Substitutions in a minibinder against a bacterial DUF433 domain-containing protein

The binder covered a surface of helices and loops on its target, a bacterial DUF433 domain-containing protein. This surface ran from arginine-bearing loops and neighbouring helices to a helix and tail at the C-terminus, mixing nonpolar side chains with charged ones. Every structure and outcome described here came from computation, with no measurement of binding.

Target sequence: MSIQNPMTIDLAKYIESSTFGDRPHIRGRRIPVATIAHSASSQQWGVSELAYQFSLSEAEVLAALLYYEEHKVAIEAQETRYQAELDRMNGLYGKD

Starting binder, 88 residues: MSAKEILKEFRKLLRMYSRVRKAVPSNTPEGAFLIQALRIYFLKLVVALLKWRSDLRKAGREPTEEEKEIVKEIERLIAEAEFKLYNQ

In the starting model, binder helix 1 lay against the target's C-terminal end, from M89 to D96. Helix 2 ran past target Y82 and L86 toward P32 and F54, and helix 3 reached target F20 and R30. Each mutant was made from the running best and compared with it.

The first mutant, L34Q+I40F in helix 2, came out ahead in the prediction and became the running best. I40 had rested on target R23 and Y82, whereas the larger phenylalanine also reached E79, Q83 and L86. Q34 kept the leucine's contact with target M89 but lost E85. Nearby, binder Q36 gained a hydrogen bond to target Y82, and binder A37 left target L86. Fuller packing at position 40 was a plausible cause, but neither substitution was tested alone.

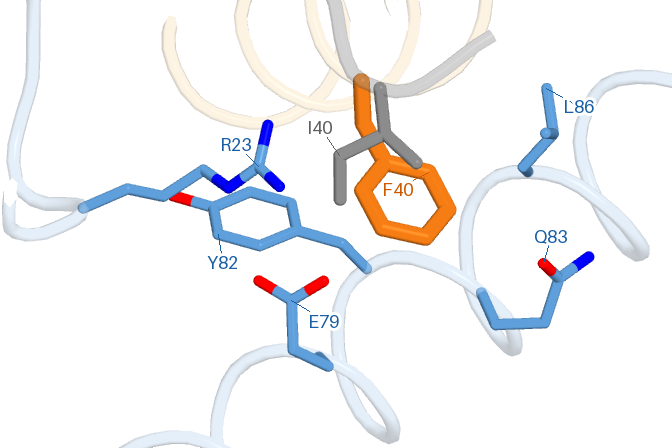
I40F is shown with the old side chain in gray, the new one in orange, and target R23, E79, Y82, Q83 and L86 in blue. The close-ups each come from a single predicted structure, whose polar contacts are dashed; the description keeps to bonds found in a majority of the models.

F40R+S54V, also in helix 2, fell far behind in the prediction. The arginine formed a salt bridge with target E79 and a hydrogen bond to Q83, but lost L86 and put its positive charge near R23. Position 54 touched target W45 either way. Binder R15 and Q34 gained contacts, while Q36, L50 and R57 lost some, including the R57 salt bridge to target E49. Charge repulsion may have outweighed the new bonds, although S54V could have contributed.

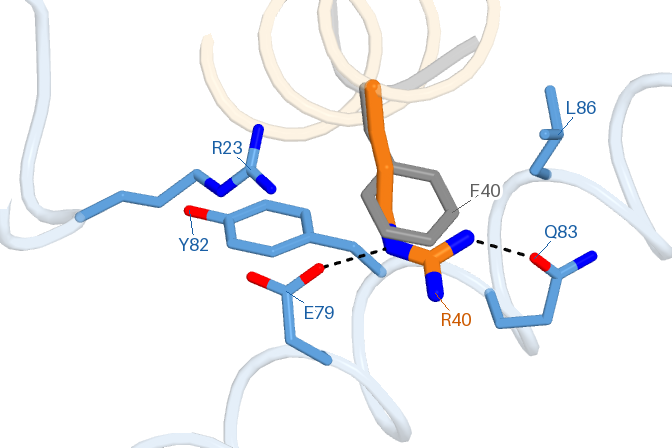
F40R is shown among target R23, E79, Y82, Q83 and L86.

L50M came out level in the prediction and, like every mutant that failed to move ahead, was not carried forward. At this helix 2 site, the flexible methionine lay against target Q53 and F54 just as leucine had.

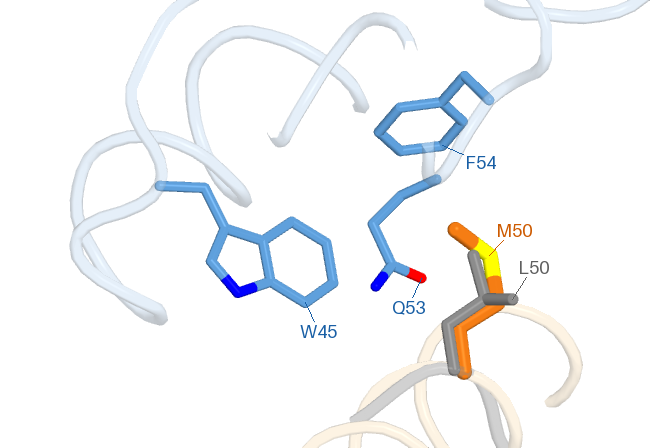
L50M is shown beside target W45, Q53 and F54.

With R61K, the prediction was essentially unchanged. Neither basic side chain made a lasting contact with the target from this binder loop.

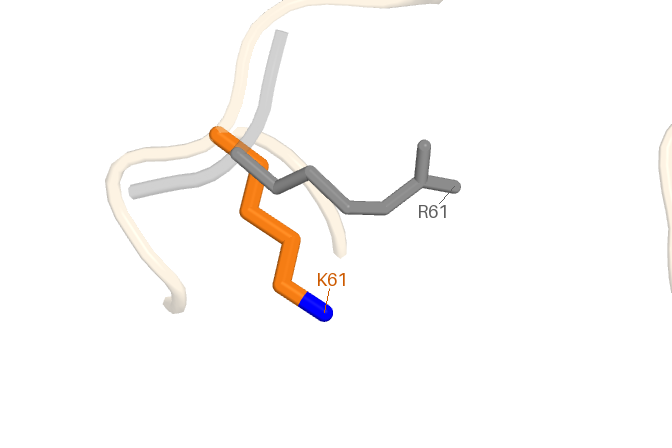
R61K is shown with no target residue near enough to draw.

F33Y+Q36L in helix 2 finished even with the running best. The tyrosine kept the phenylalanine's contacts with target Y82 and E85 but lost R81. L36 still touched target Y82, though it could not make the glutamine's hydrogen bond, which suggested that this bond was dispensable.

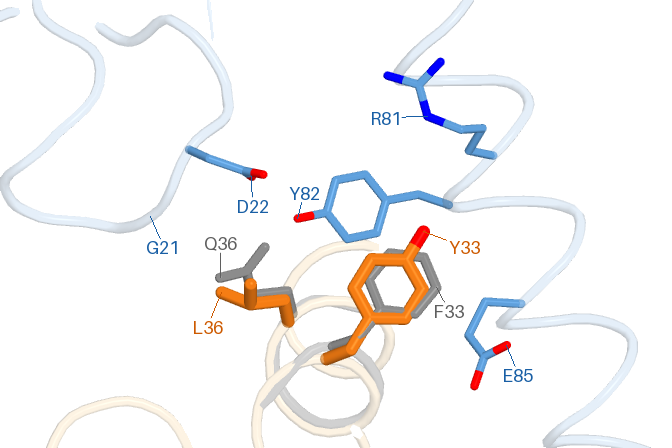
F33Y+Q36L is shown with target G21, D22, R81, Y82 and E85.

In helix 3, E82D came out neither ahead nor behind. Aspartate, shorter by one carbon but equally charged, preserved the salt bridge to target R30.

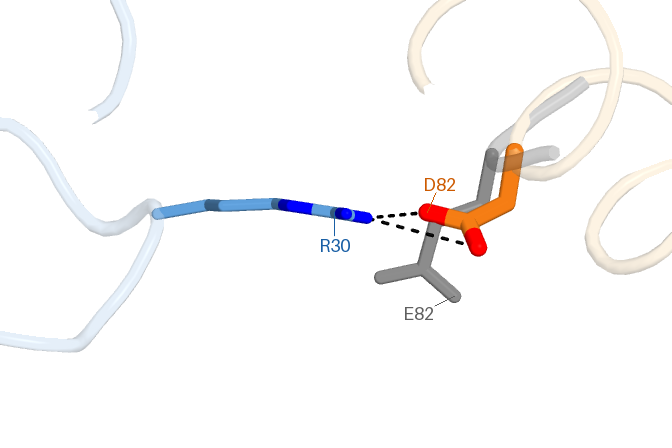
E82D is shown beside target R30.

Q36Y left the prediction about where it was. The ring stayed against target Y82 and reached the loop residue G21, but the hydrogen bond to Y82 disappeared, an exchange with no apparent net benefit.

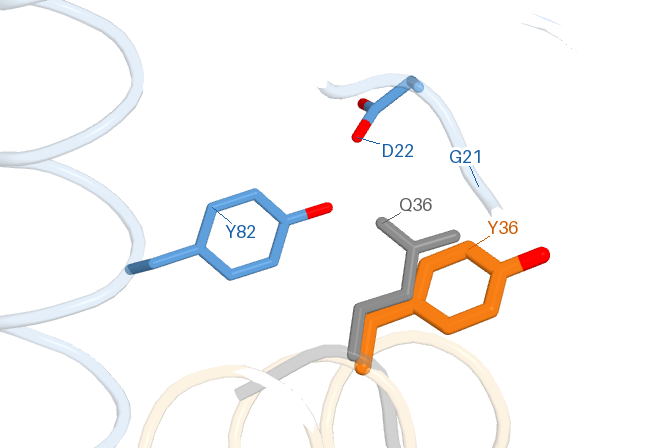
Q36Y is shown with target G21, D22 and Y82.

L38R, in helix 2, came out behind in the prediction. Both side chains touched target M89, but a charged group was probably a poorer neighbour than leucine for that nonpolar methionine. Contacts on helix 1 changed too: binder R15 lost its hydrogen bond to the backbone of target K95, and binder M16 traded target G94 for L86.

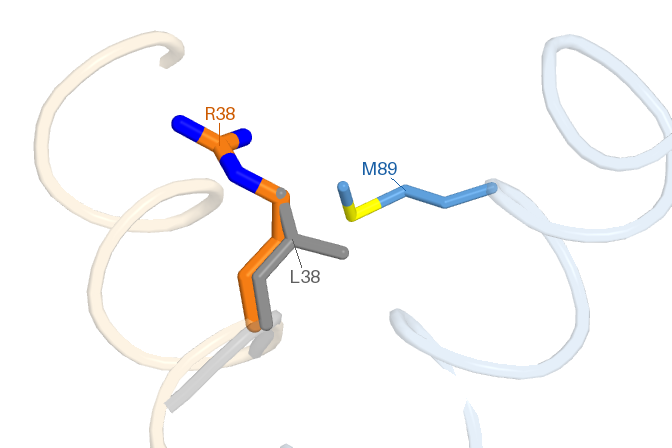
L38R is shown beside target M89.

F33Y on its own drew level with the running best. The ring again lost target R81 while holding Y82 and E85, and its added hydroxyl found no hydrogen-bond partner on the target.

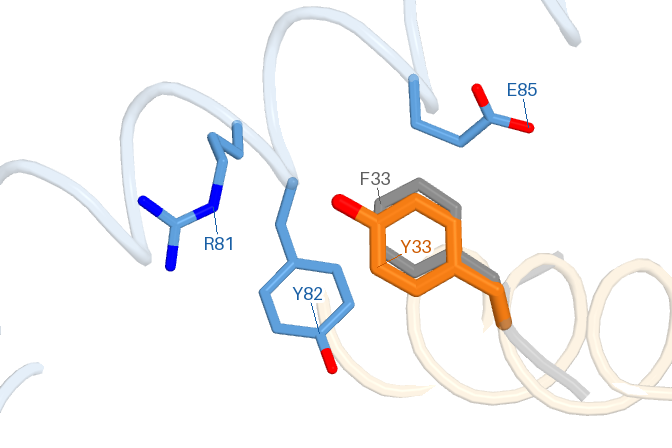
F33Y is shown with target R81, Y82 and E85.

The prediction for L50F was much the same as for the running best. Despite its size, phenylalanine met only the leucine's partners, target Q53 and F54.

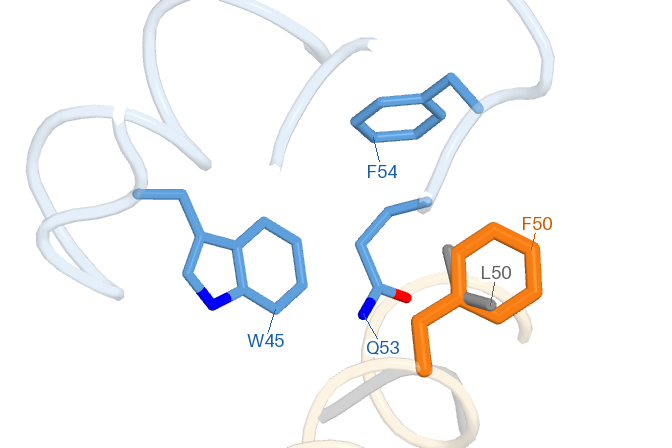
L50F is shown beside target W45, Q53 and F54.

L43W, in helix 2, came out ahead in the prediction and joined L34Q+I40F in the running best. Leucine had touched only target P32. Tryptophan spread across target R30, I31, P32 and T35 and formed a hydrogen bond to the backbone of R30, while binder Q36 lost its bond to target Y82. The indole probably suited this loop because it offered both a broad packing face and an NH donor, which leucine's side chain lacked.

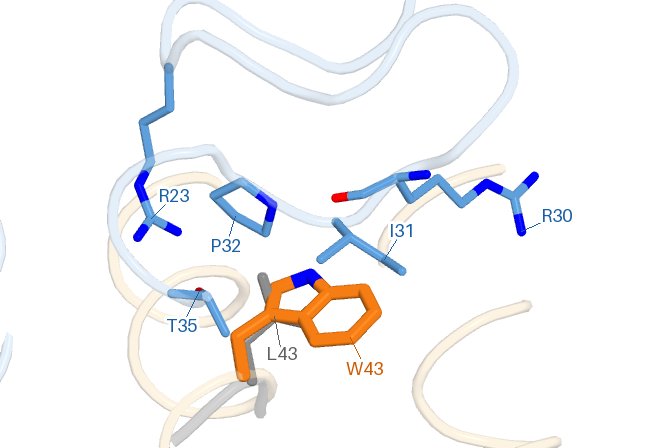
L43W is shown among target R23, R30, I31, P32 and T35.

F40Y+E82H ended level with the new running best. Y40 retained all the phenylalanine's partners and added a hydrogen bond to target Q83. H82 gave up the salt bridge to target R30 and only grazed R29 and R30. A gain might have offset a loss, or both changes might have mattered little.

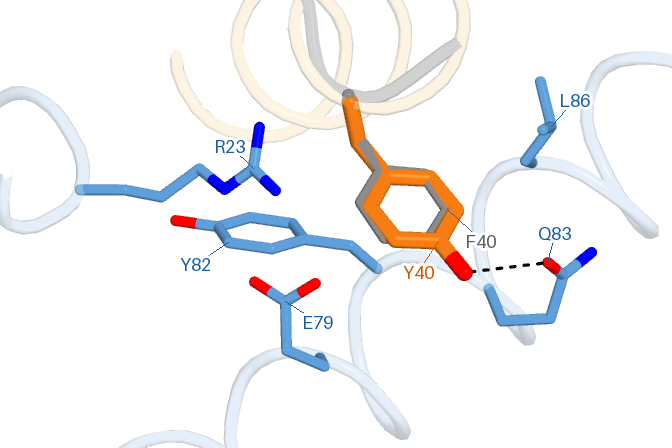
F40Y is shown among target R23, E79, Y82, Q83 and L86.

E82Y made no clear difference to the prediction. The binder's new tyrosine lay against target R30 and replaced the salt bridge with a hydrogen bond to the backbone of target R29, while binder W43 lost touch with target T35. A negative charge therefore seemed optional here.

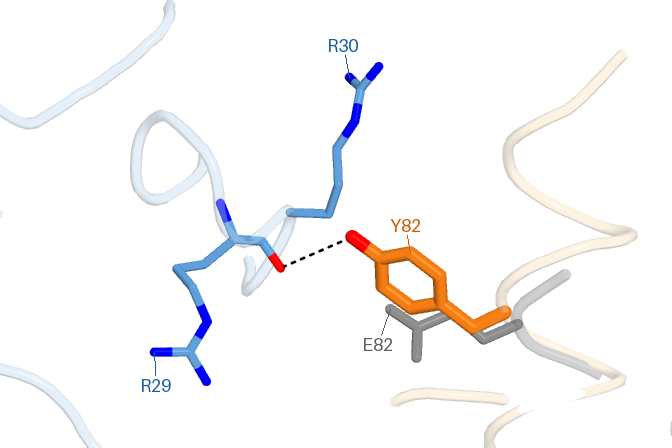
E82Y is shown beside target R29 and R30.

For F40L+L50F, the prediction was again about even. L40 kept target Y82 and Q83 but lost R23, E79 and L86. F50 added target W45 to Q53 and F54, and binder Q34 and A37 picked up target E85 and L86, respectively. Either these gains compensated, or the ring at position 40 mattered less than its contacts suggested.

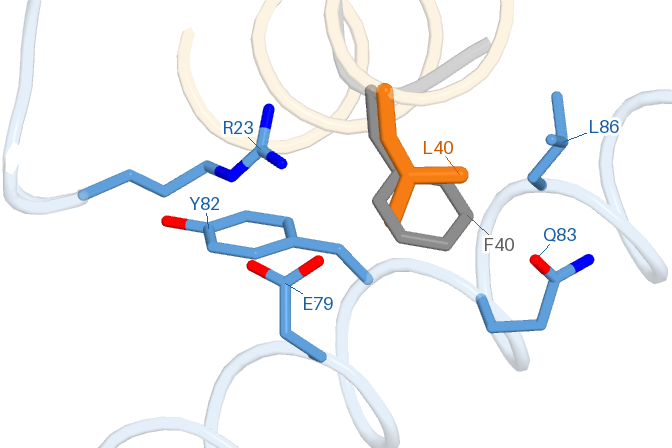
F40L is shown among target R23, E79, Y82, Q83 and L86.

A23V, in helix 1, came out level. Alanine already touched target Y93, and the bulkier valine found no further partner.

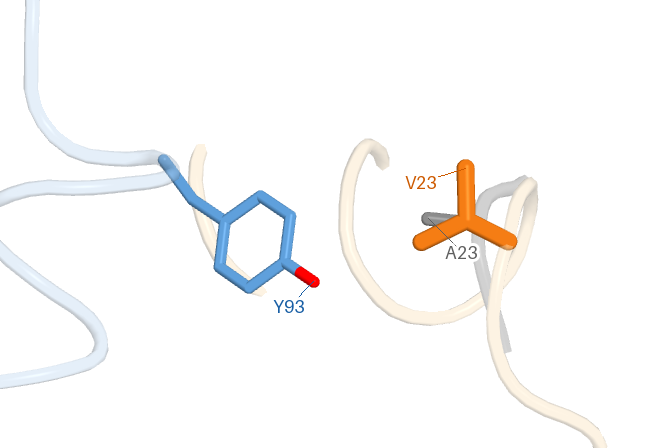
A23V is shown beside target Y93.

L50G finished neither ahead nor behind in the prediction. Removing the side chain gave up the packing against target Q53 and F54, leaving only glancing contact with W45 and Q53, while binder R39 gained a hydrogen bond to the backbone of target F20. Together with the methionine and phenylalanine mutants, this implied that little depended on position 50.

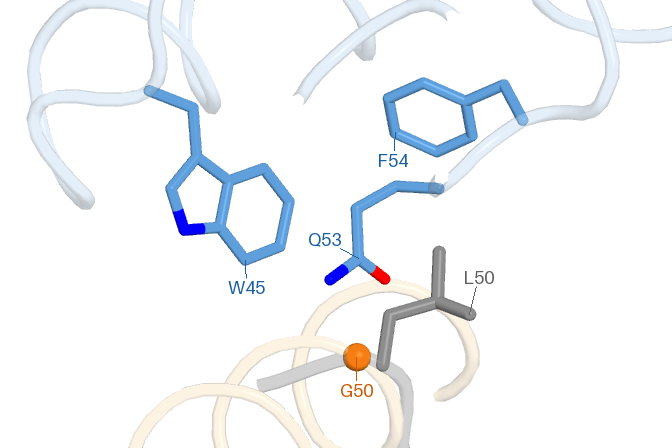
L50G is shown with target W45, Q53 and F54.

F33H+L38K came out far behind in the prediction. F33 had lain against target R81, Y82 and E85, and L38 against target M89. The mutant could not be placed reliably on the target, so its contacts offered no explanation. Making both side chains more polar may have spoiled their packing on the target helix. That reading agreed with L38R, although the histidine's share remained unknown.

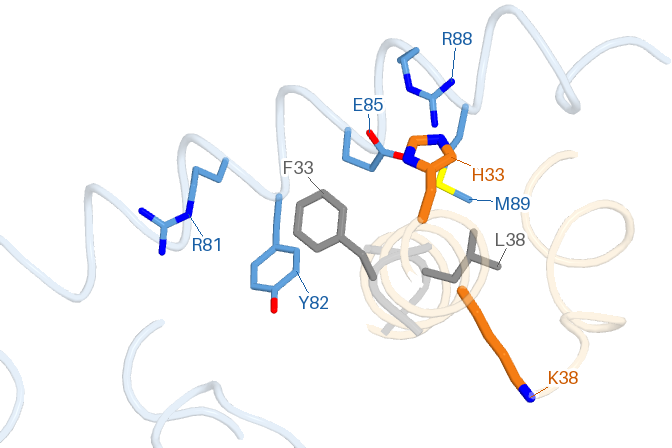
F33H+L38K is laid onto the earlier design's pose, with target R81, Y82, E85, R88 and M89.

V20Y+R57Q kept level with the running best. In helix 1, Y20 added target M89 to the valine's contact with Y93. In helix 2, Q57 lost the salt bridge to target E49, while binder Q34 gained packing and a hydrogen bond with target E85. The effects of the two substitutions could not be separated.

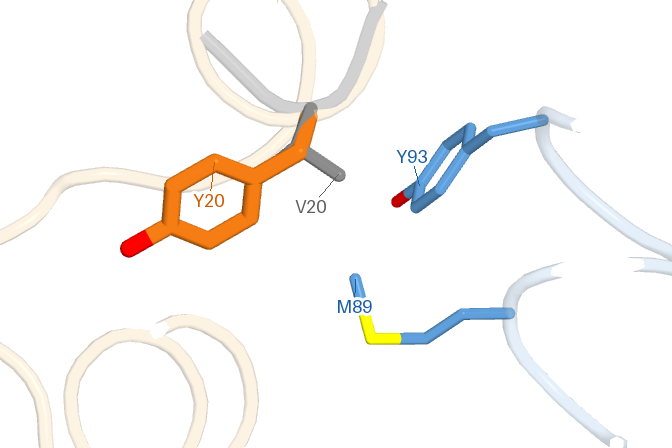
V20Y is shown beside target M89 and Y93.

The best design overall was thus L34Q+I40F+L43W. It came out far ahead of the starting binder in the prediction, and its interface was modelled with confidence.

Final binder: MSAKEILKEFRKLLRMYSRVRKAVPSNTPEGAFQIQALRFYFWKLVVALLKWRSDLRKAGREPTEEEKEIVKEIERLIAEAEFKLYNQ

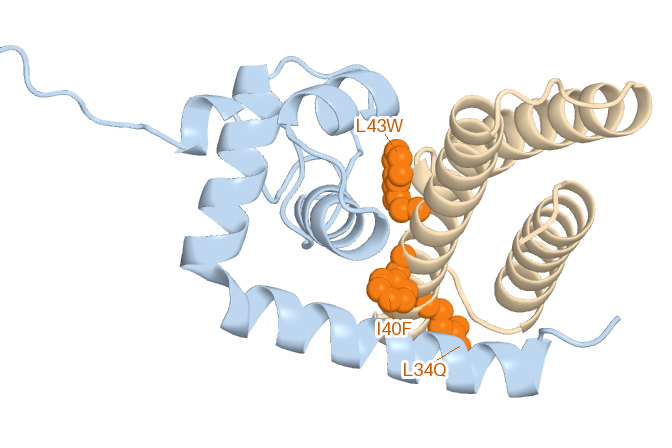
The final complex is shown with the target in pale blue, the binder in pale orange, and the side chains changed by L34Q+I40F+L43W as orange spheres.

For this target, the predictions favored a binder built around helix 2. The clearest preference was for tryptophan at binder position 43, covering the target loop from R30 to P32 and bonding to its backbone. Position 40 was suited by a large, uncharged side chain against target Y82 and Q83: phenylalanine came ahead together with Q34, and tyrosine and leucine held level in double mutants. Position 38 did best with nonpolar leucine against target M89, and position 33 accepted phenylalanine or tyrosine. Binder K12, R15, M16 and R19 held the target's C-terminal end in the models, but were never varied.

Binder positions 23, 36, 50, 61 and 82 tolerated the substitutions tried without predicted benefit. What the predictions disfavored was positive charge at position 38 beside target M89 and, on the weaker evidence of a double mutant, at position 40 beside target R23.